# Mutating a minibinder against a CheY-like response regulator

The target is a CheY-like two-component response regulator from Rhodospirillales.

Target sequence: MDKQTIDYSRYRILVVEDQPFVRRTIVQILGQIGFRDIAEADNGESAMFECIRVNPDLIVCDIDMKPVTGLQFLAHLRASTEAANPRAPVVFLTNHTESEIVKQAMALGVNGFVVKPPSFAALKERMDRLLGGR

Starting binder sequence: MRFSRRERREYLRRQNRETLRRLLELLPGQPGNSDEARRLMREARRLIRANDFGPAFAIILELMAR

A model of the two together, with the target as the first chain:
């Protein structure tokens, strides 16, 4: 059966990850999926500036960043009056799925989780789910 | 955009305060809330006024997860 394919190159994606090697790996996987417009930030503060500057369509963000955590970043984005798309989909990268962290993320309006280290299949499945209803 | 260190700190302080106040408004602040929740909300507001945002986030996010 014919299945609508996603043109990933139409979308701006922001990757927020403080470890340079991990961030590069994520960017490479997203490129392999088909994304071409990939912005990067290495902490939660710079991520907010990038959200305002580039206006991403979706965001992949490490939850365990410091000093501004992924949860704090998501809170700032959802409350922002300066970002053009404060409701942009956010997927957290996490080493764990503790219920309190998940509940807090859900209350803030997170759109999904991927367990670290992210695989091509896991990222693609999540991206497809977020972009497929568009 | 290039901010001085002073300008960047002021921007982030304002952003933190605005975000935390909006999250407090999203909490179920109904008259029937427990005394503990009401006390924690008062403490969070005090922390926000003091620019002590880390502990304020911790309280508010915990309350949101309930």

All structures and binding outcomes here are computational estimates, and none has been measured.

## Binder helices 1 and 3

Is the binder double mutation L12I/L23A predicted to enhance affinity, reduce it or leave it unchanged? To reduce it sharply. In the starting design, binder L12 rests against target E45, while binder L23 grazes target A75 and L108. The variant cannot be placed reliably on the target. Isoleucine branches closer to the backbone and alanine removes nonpolar bulk, so either could upset packing. The starting design remains the current lead.

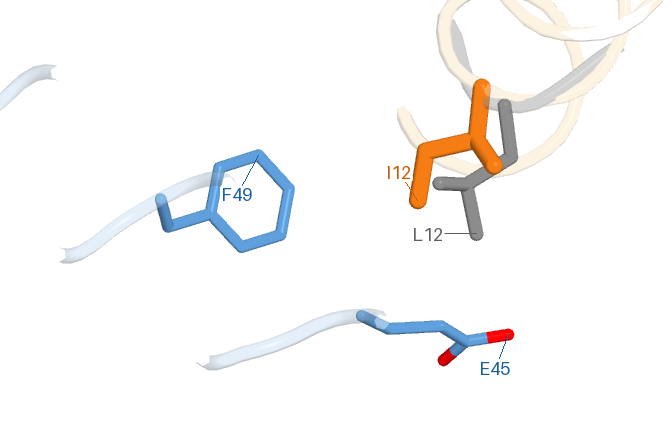
L12I near target E45 and F49, overlaid on the earlier pose, with the old side chain gray, the new one orange and target residues blue. These views use one predicted model apiece and draw its polar contacts as dashes; only those that persist from model to model count as bonds in the text.

Assuming the E18Q variant were built, would it beat the current lead? Probably not; they are predicted to be even. Binder E18, on helix 1, has no lasting contact, whereas Q18 hydrogen-bonds to target T81. An exposed bond like this may gain little over bonding to water. The mutation is dropped.

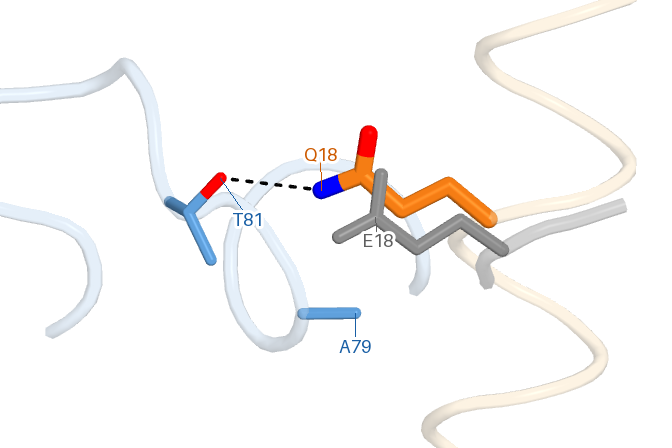
E18Q with target A79 and T81.

How does the L12I/F57Y/L61V variant fare against the current lead? It is predicted to fare far worse and is discarded. Besides altering binder L12 beside target E45, it changes helix 3, where binder F57 lies against target Q72 and H76, and binder L61 against target Q104 and L108. No dependable binding arrangement emerges. Both failures so far share L12I, but the added hydroxyl at 57 or the shorter side chain at 61 could also matter.

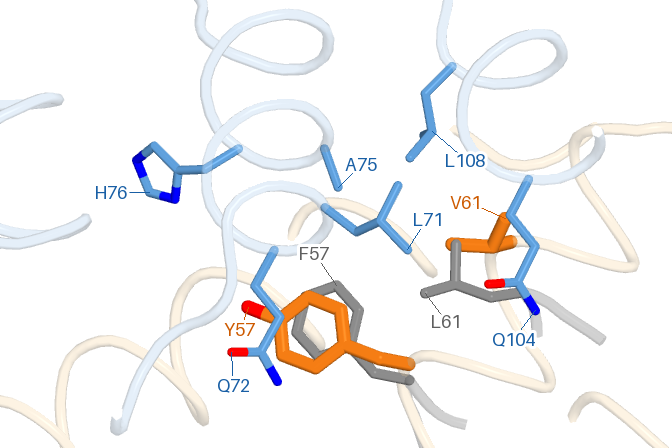
F57Y and L61V with target Q72, H76, Q104, L108 and their neighbours.

## Around target H76, Q104 and A107

Is the E62S variant expected to be a poorer binder than the current lead? No, a better one, and it becomes the current lead. Binder E62, on helix 3, only brushes target Q104, and S62 brushes target E100 and Q104. Such faint contacts explain little, but removing a negative charge near target E100 plausibly relieves repulsion.

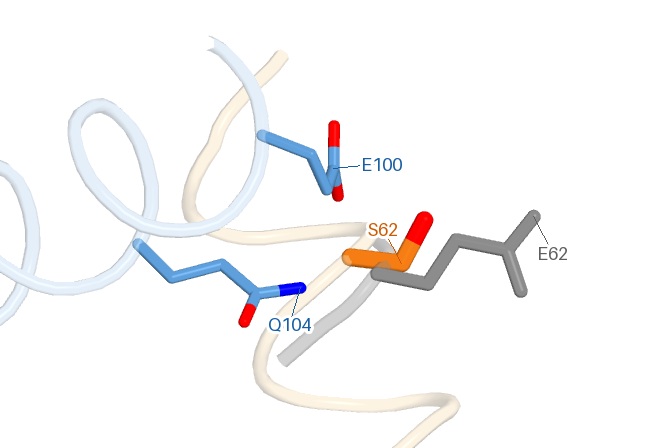
E62S with target E100 and Q104.

Would you class R2P/Q15L/F57W as affinity-enhancing, affinity-reducing or affinity-neutral? The prediction is affinity-enhancing, and all three mutations carry forward. Binder position 2 stays off the target. Binder L15 lies against target H76 as Q15 did, but with a nonpolar surface. The larger ring of binder W57 keeps target Q72 and H76 and also reaches A75.

Elsewhere, binder L61 gains a backbone hydrogen bond with target Q104 but leaves target L108, and binder N16 loses its bond to target H76. Fuller nonpolar cover around that histidine may explain the gain, though no mutation is isolated.

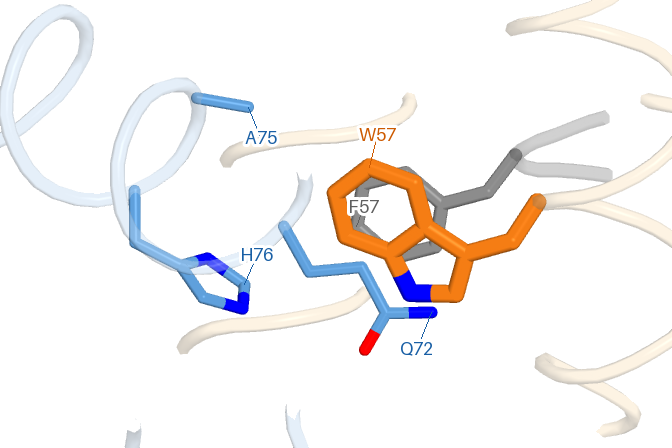
F57W with target Q72, A75 and H76.

If the R22K/L26R variant were made, would it outdo the current lead? Most likely, yes, according to the prediction, and it takes over. On helix 1, binder R22 leans on target A79, and K22 adds a hydrogen bond to that residue's backbone. Binder L26 has no regular partner, but R26 bonds to the backbone of target A107. Long, positive side chains suit exposed carbonyl oxygens, so either bond, or both, may help.

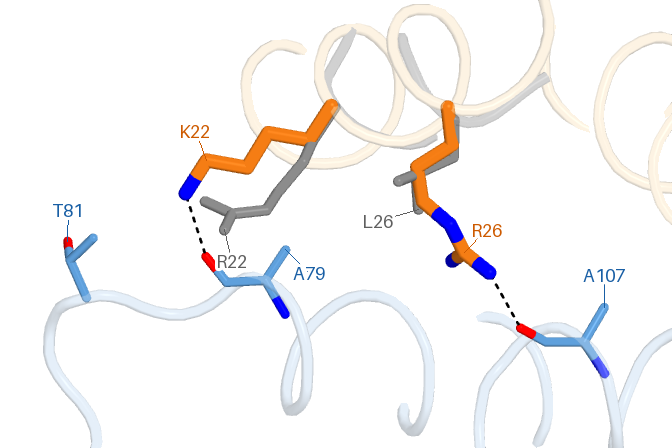
R22K and L26R with target A79, T81 and A107.

## The F49 edge and the binder's periphery

How does the Q30E variant compare with the current lead? About equally, in the model. Binder position 30 sits in a loop and engages the target with neither side chain, so the new charge probably just faces water. Q30 stays.

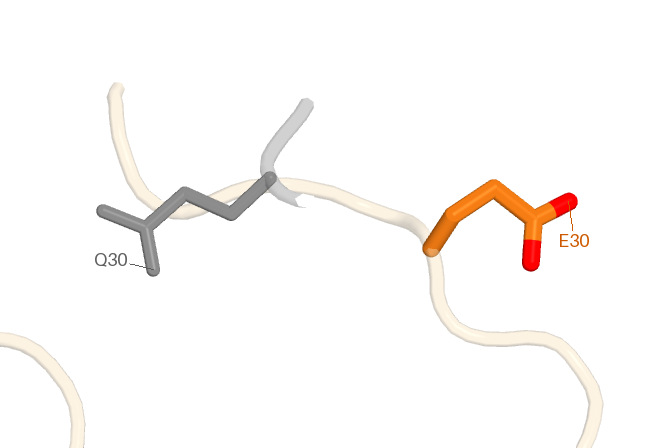
Q30E, with the old binder overlaid on the new pose and no target residue close enough to draw.

Is the F3P/E7D/E18Q variant a poorer binder than the current lead? No, it is predicted to be equivalent, and it is not kept. Proline at binder position 3 gives up the phenylalanine's contact with target F49, which suggests that this loop contact is dispensable. Binder position 7 is unengaged either way, and this time binder Q18 finds no lasting partner.

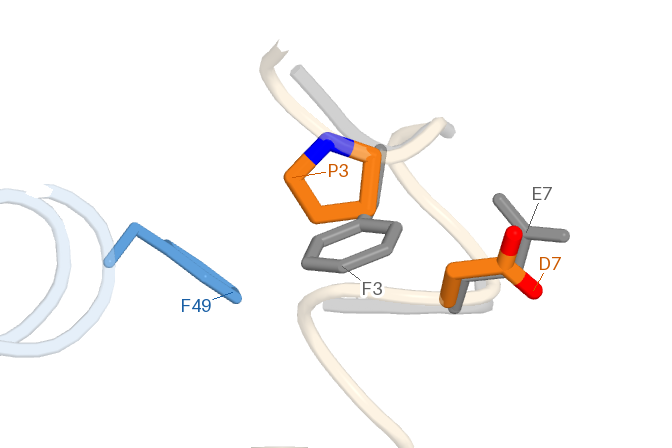
F3P and E7D with target F49.

Should Q30E/R45A be classed as enhancing, reducing or neutral for affinity? Neutral, by prediction, so neither mutation is adopted. Binder positions 30, in a loop, and 45, on helix 2, stay off the target before and after. Making these sites more negative seems to matter little.

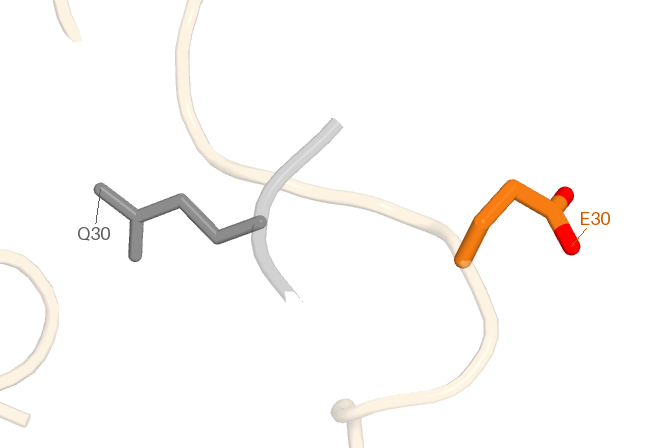
Q30E, with the old binder overlaid on the new pose and no target residue within drawing range.

Supposing the R9E variant were built, would it surpass the current lead? Probably not; the model has them level, and R9 stays. Neither side chain at this helix 1 position holds onto the target. Binder Y11 gains a hydrogen bond to target E82 and binder N16 one to target H76, while binder R8 stops resting on target E45. These shifts bring no evident net benefit.

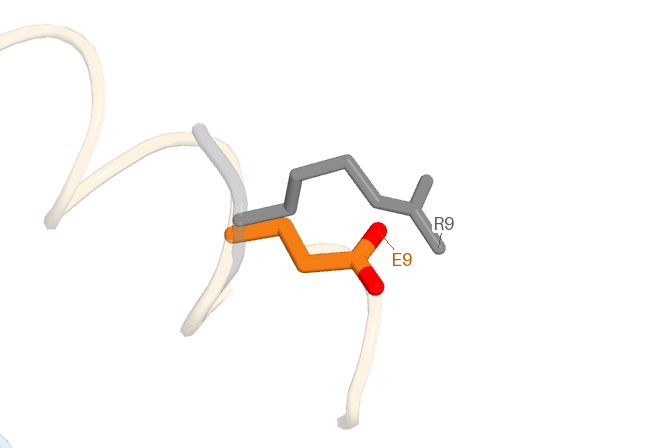
R9E, with no target residue near enough to draw.

How does the S34T variant do against the current lead? It is expected to do about as well. Threonine adds a methyl group in a binder loop where neither residue engages the target, so it presumably has nothing to bury. S34 is retained.

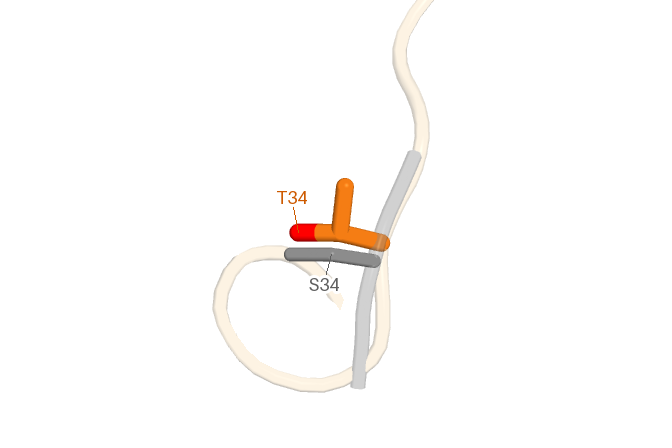
S34T, with no target residue in range.

Is the R5P/A58T variant predicted to bind more poorly than the current lead? No, equivalently, and it is set aside. Binder positions 5, on helix 1, and 58, on helix 3, lack persistent target contacts in both designs. Proline often disrupts helices, but is probably tolerated this near the start of one.

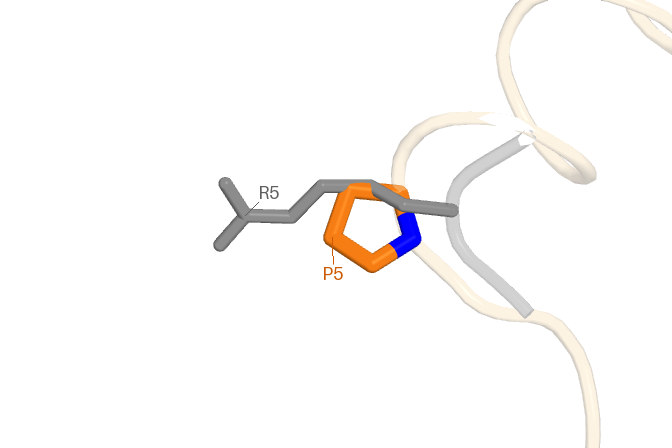
R5P, with no target residue close enough to show.

Which category fits F3M/E25A/P28V/D52E: affinity-enhancing, affinity-reducing or affinity-neutral? Affinity-enhancing, as computed, and the variant becomes the current lead. Binder M3 lies against target F49 just as F3 did, and binder positions 25, 28 and 52 remain off the target. The contacts do not explain the gain. Replacing a proline and a glutamate in helix 1 might steady the fold, but no single mutation can be credited.

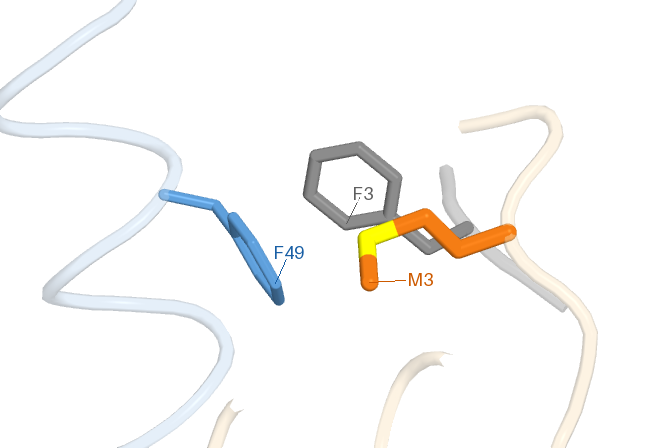
F3M with target F49.

## The central face and the E45 edge

Were the T19N/L61W/M64W variant built, would it beat the current lead? Probably not; it is predicted to fall far short and is rejected. Binder T19 nestles against target A75, H76 and A79 and hydrogen-bonds to the histidine. Binder L61 meets target Q104, and binder M64 covers target A107 and L108. The variant has no trustworthy placement. Two tryptophans may overcrowd helix 3's face, and asparagine may fit less snugly than threonine.

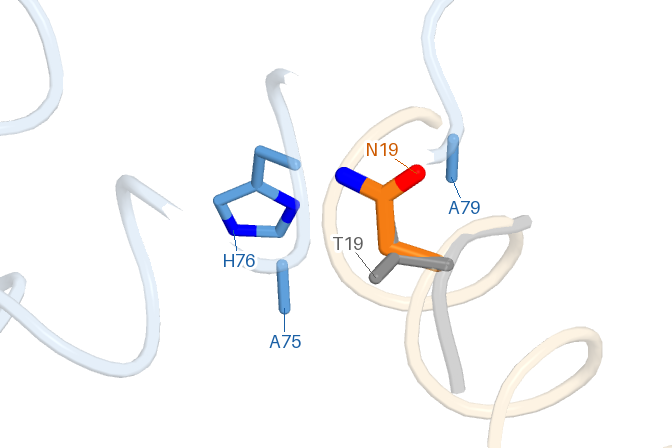
T19N overlaid on the earlier pose, with target A75, H76 and A79.

Briefly, how does the L12R variant fare beside the current lead? About equally, the prediction says. Binder L12 rests against target E45, and R12 forms a salt bridge with it instead. However, binder R8 loses its own bridge to that glutamate, and binder A65 slips off target Q104. One arginine appears simply to replace the other, and L12 stays.

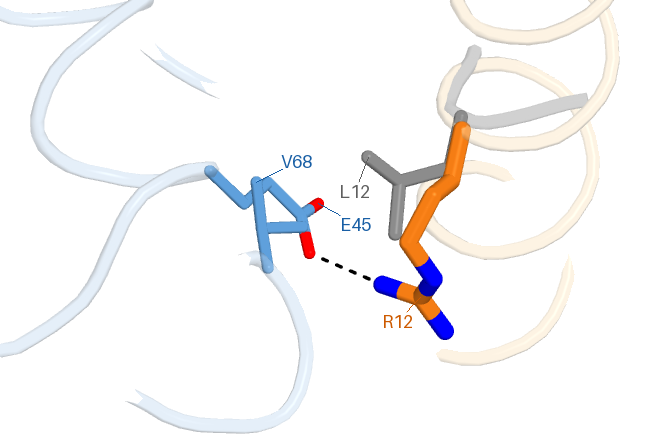
L12R with target E45 and V68.

Is the R8Q/L12Y/T19L/M64L variant a poorer binder than the current lead? Yes, it is predicted to be much poorer and is not kept. Binder Q8 trades the salt bridge with target E45 for contact with target F49. Binder Y12 keeps target E45, reaches V68 and H76, and hydrogen-bonds to the latter. Binder L19 still meets target A75 and H76, but loses A79 and threonine's hydrogen bond, while binder L64 only skims target A107 and L108.

Although binder L61 picks up target L71, binder K22 loses its bond to target A79, binder L23 leaves target L108, and binder W57 leaves target H76. Extra bulk at binder positions 12 and 19 may pry the central face apart, but the blame cannot be divided.

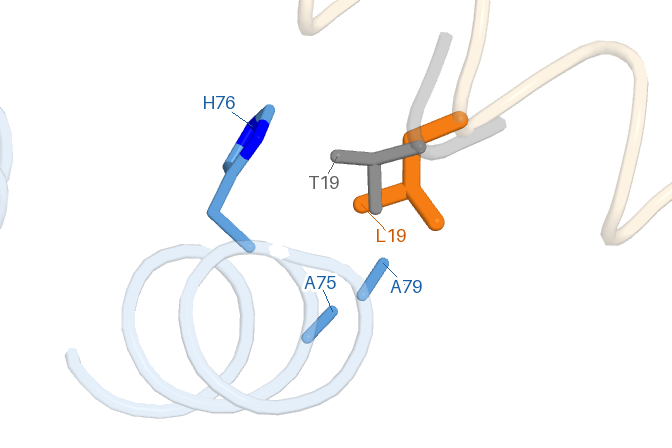
T19L with target A75, H76 and A79.

Is Y11F/W57E best described as affinity-enhancing, affinity-reducing or affinity-neutral? Strongly affinity-reducing, in the prediction, so both mutations are dropped. Binder Y11 lies against target F49, and binder W57 spans target Q72, A75 and H76. The model cannot settle on a position for the variant. Phenylalanine keeps the ring at 11, so exchanging tryptophan's broad surface for a charge is the likelier cause, though it is not tested alone.

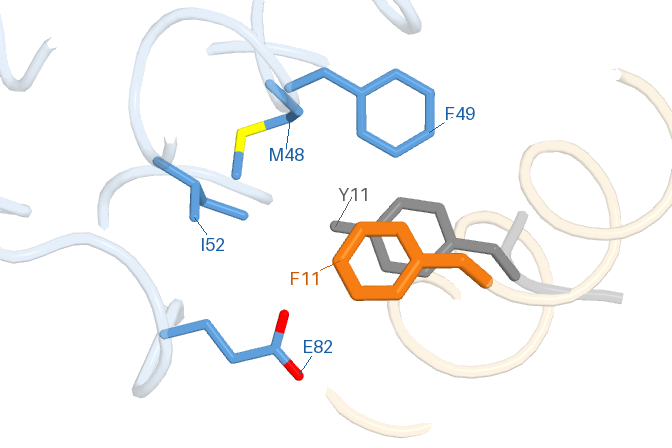
Y11F with target M48, F49, I52 and E82.

Assuming the A65V variant were made, would it improve on the current lead? Probably not; they are expected to tie, and A65 stays. At the end of helix 3, binder A65 contacts target E100 and Q104, whereas V65 contacts K103 and Q104. This polar rim may offer little to a larger nonpolar group. Binder R8 also loses its salt bridge to target E45, again without a net penalty.

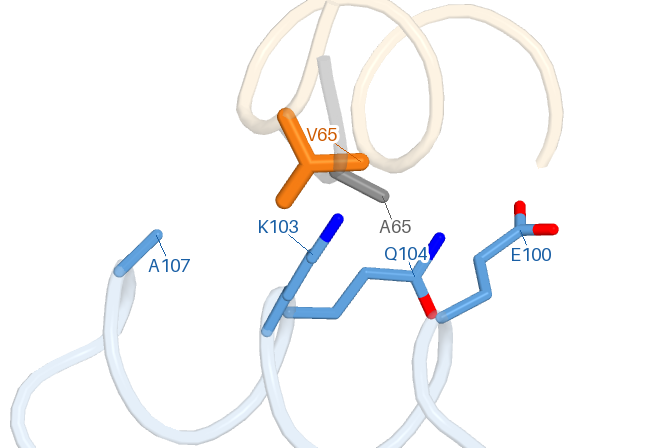
A65V with target E100, K103, Q104 and A107.

How does the M3R/L15D/L61Y variant measure up to the current lead? It is predicted to fare far worse and is discarded. Binder M3 contacts target F49, binder L15 covers target H76, and binder L61 sits against target Q104. No credible complex emerges for the variant. Since position 3 earlier tolerated proline, the charge at 15 or the bulky ring at 61 seems more suspect.

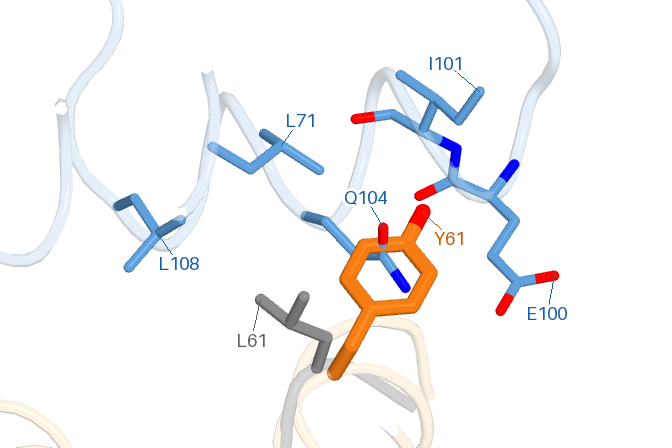
L61Y overlaid on the earlier pose, with target L71, E100, I101, Q104 and L108.

## What the target wants from a binder

The best design carries R2P, F3M, Q15L, R22K, E25A, L26R, P28V, D52E, F57W and E62S. Its interface is modelled with confidence, and it is predicted to bind far better than the starting design.

Final binder sequence: MPMSRRERREYLRRLNRETLRKLLARLVGQPGNSDEARRLMREARRLIRANEFGPAWAIILSLMAR

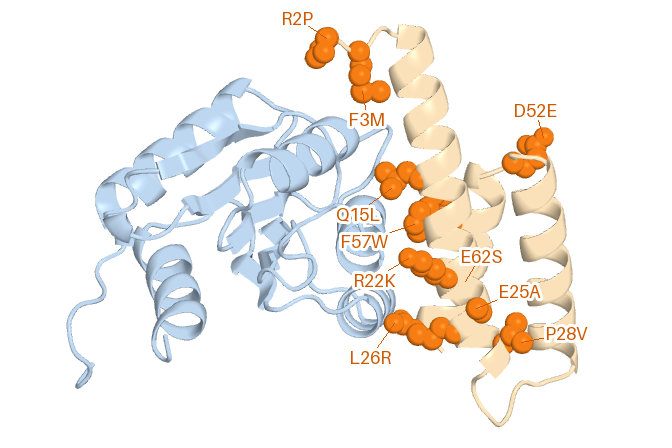
The final complex, with the target pale blue, the binder pale orange and side chains that differ from the start as orange spheres.

The predictions favor a close, largely nonpolar fit around target A75 and H76: leucine at binder position 15, a small hydrogen-bonding threonine at 19 and a broad tryptophan at 57. Beside these, they favor binder L23, L61 and M64 against the patch formed by target Q104, A107 and L108. Most of this evidence comes from combined mutations, so it supports the arrangement more firmly than any one residue.

At the rim, the predictions favor long, positive side chains at binder positions 22 and 26, reaching the backbone of target A79 and A107, and serine over glutamate at binder position 62, near target E100. Binder R8, Y11 and L12 line the edge at target E45 and F49, with binder M3 alongside, though the R8 salt bridge appears expendable and arginine also serves at 12.

The changes to avoid, all seen only in combinations with large predicted losses, are acidic residues at binder positions 15 or 57, isoleucine or tyrosine at 12, shrinking L23, and replacing T19, L61 or M64.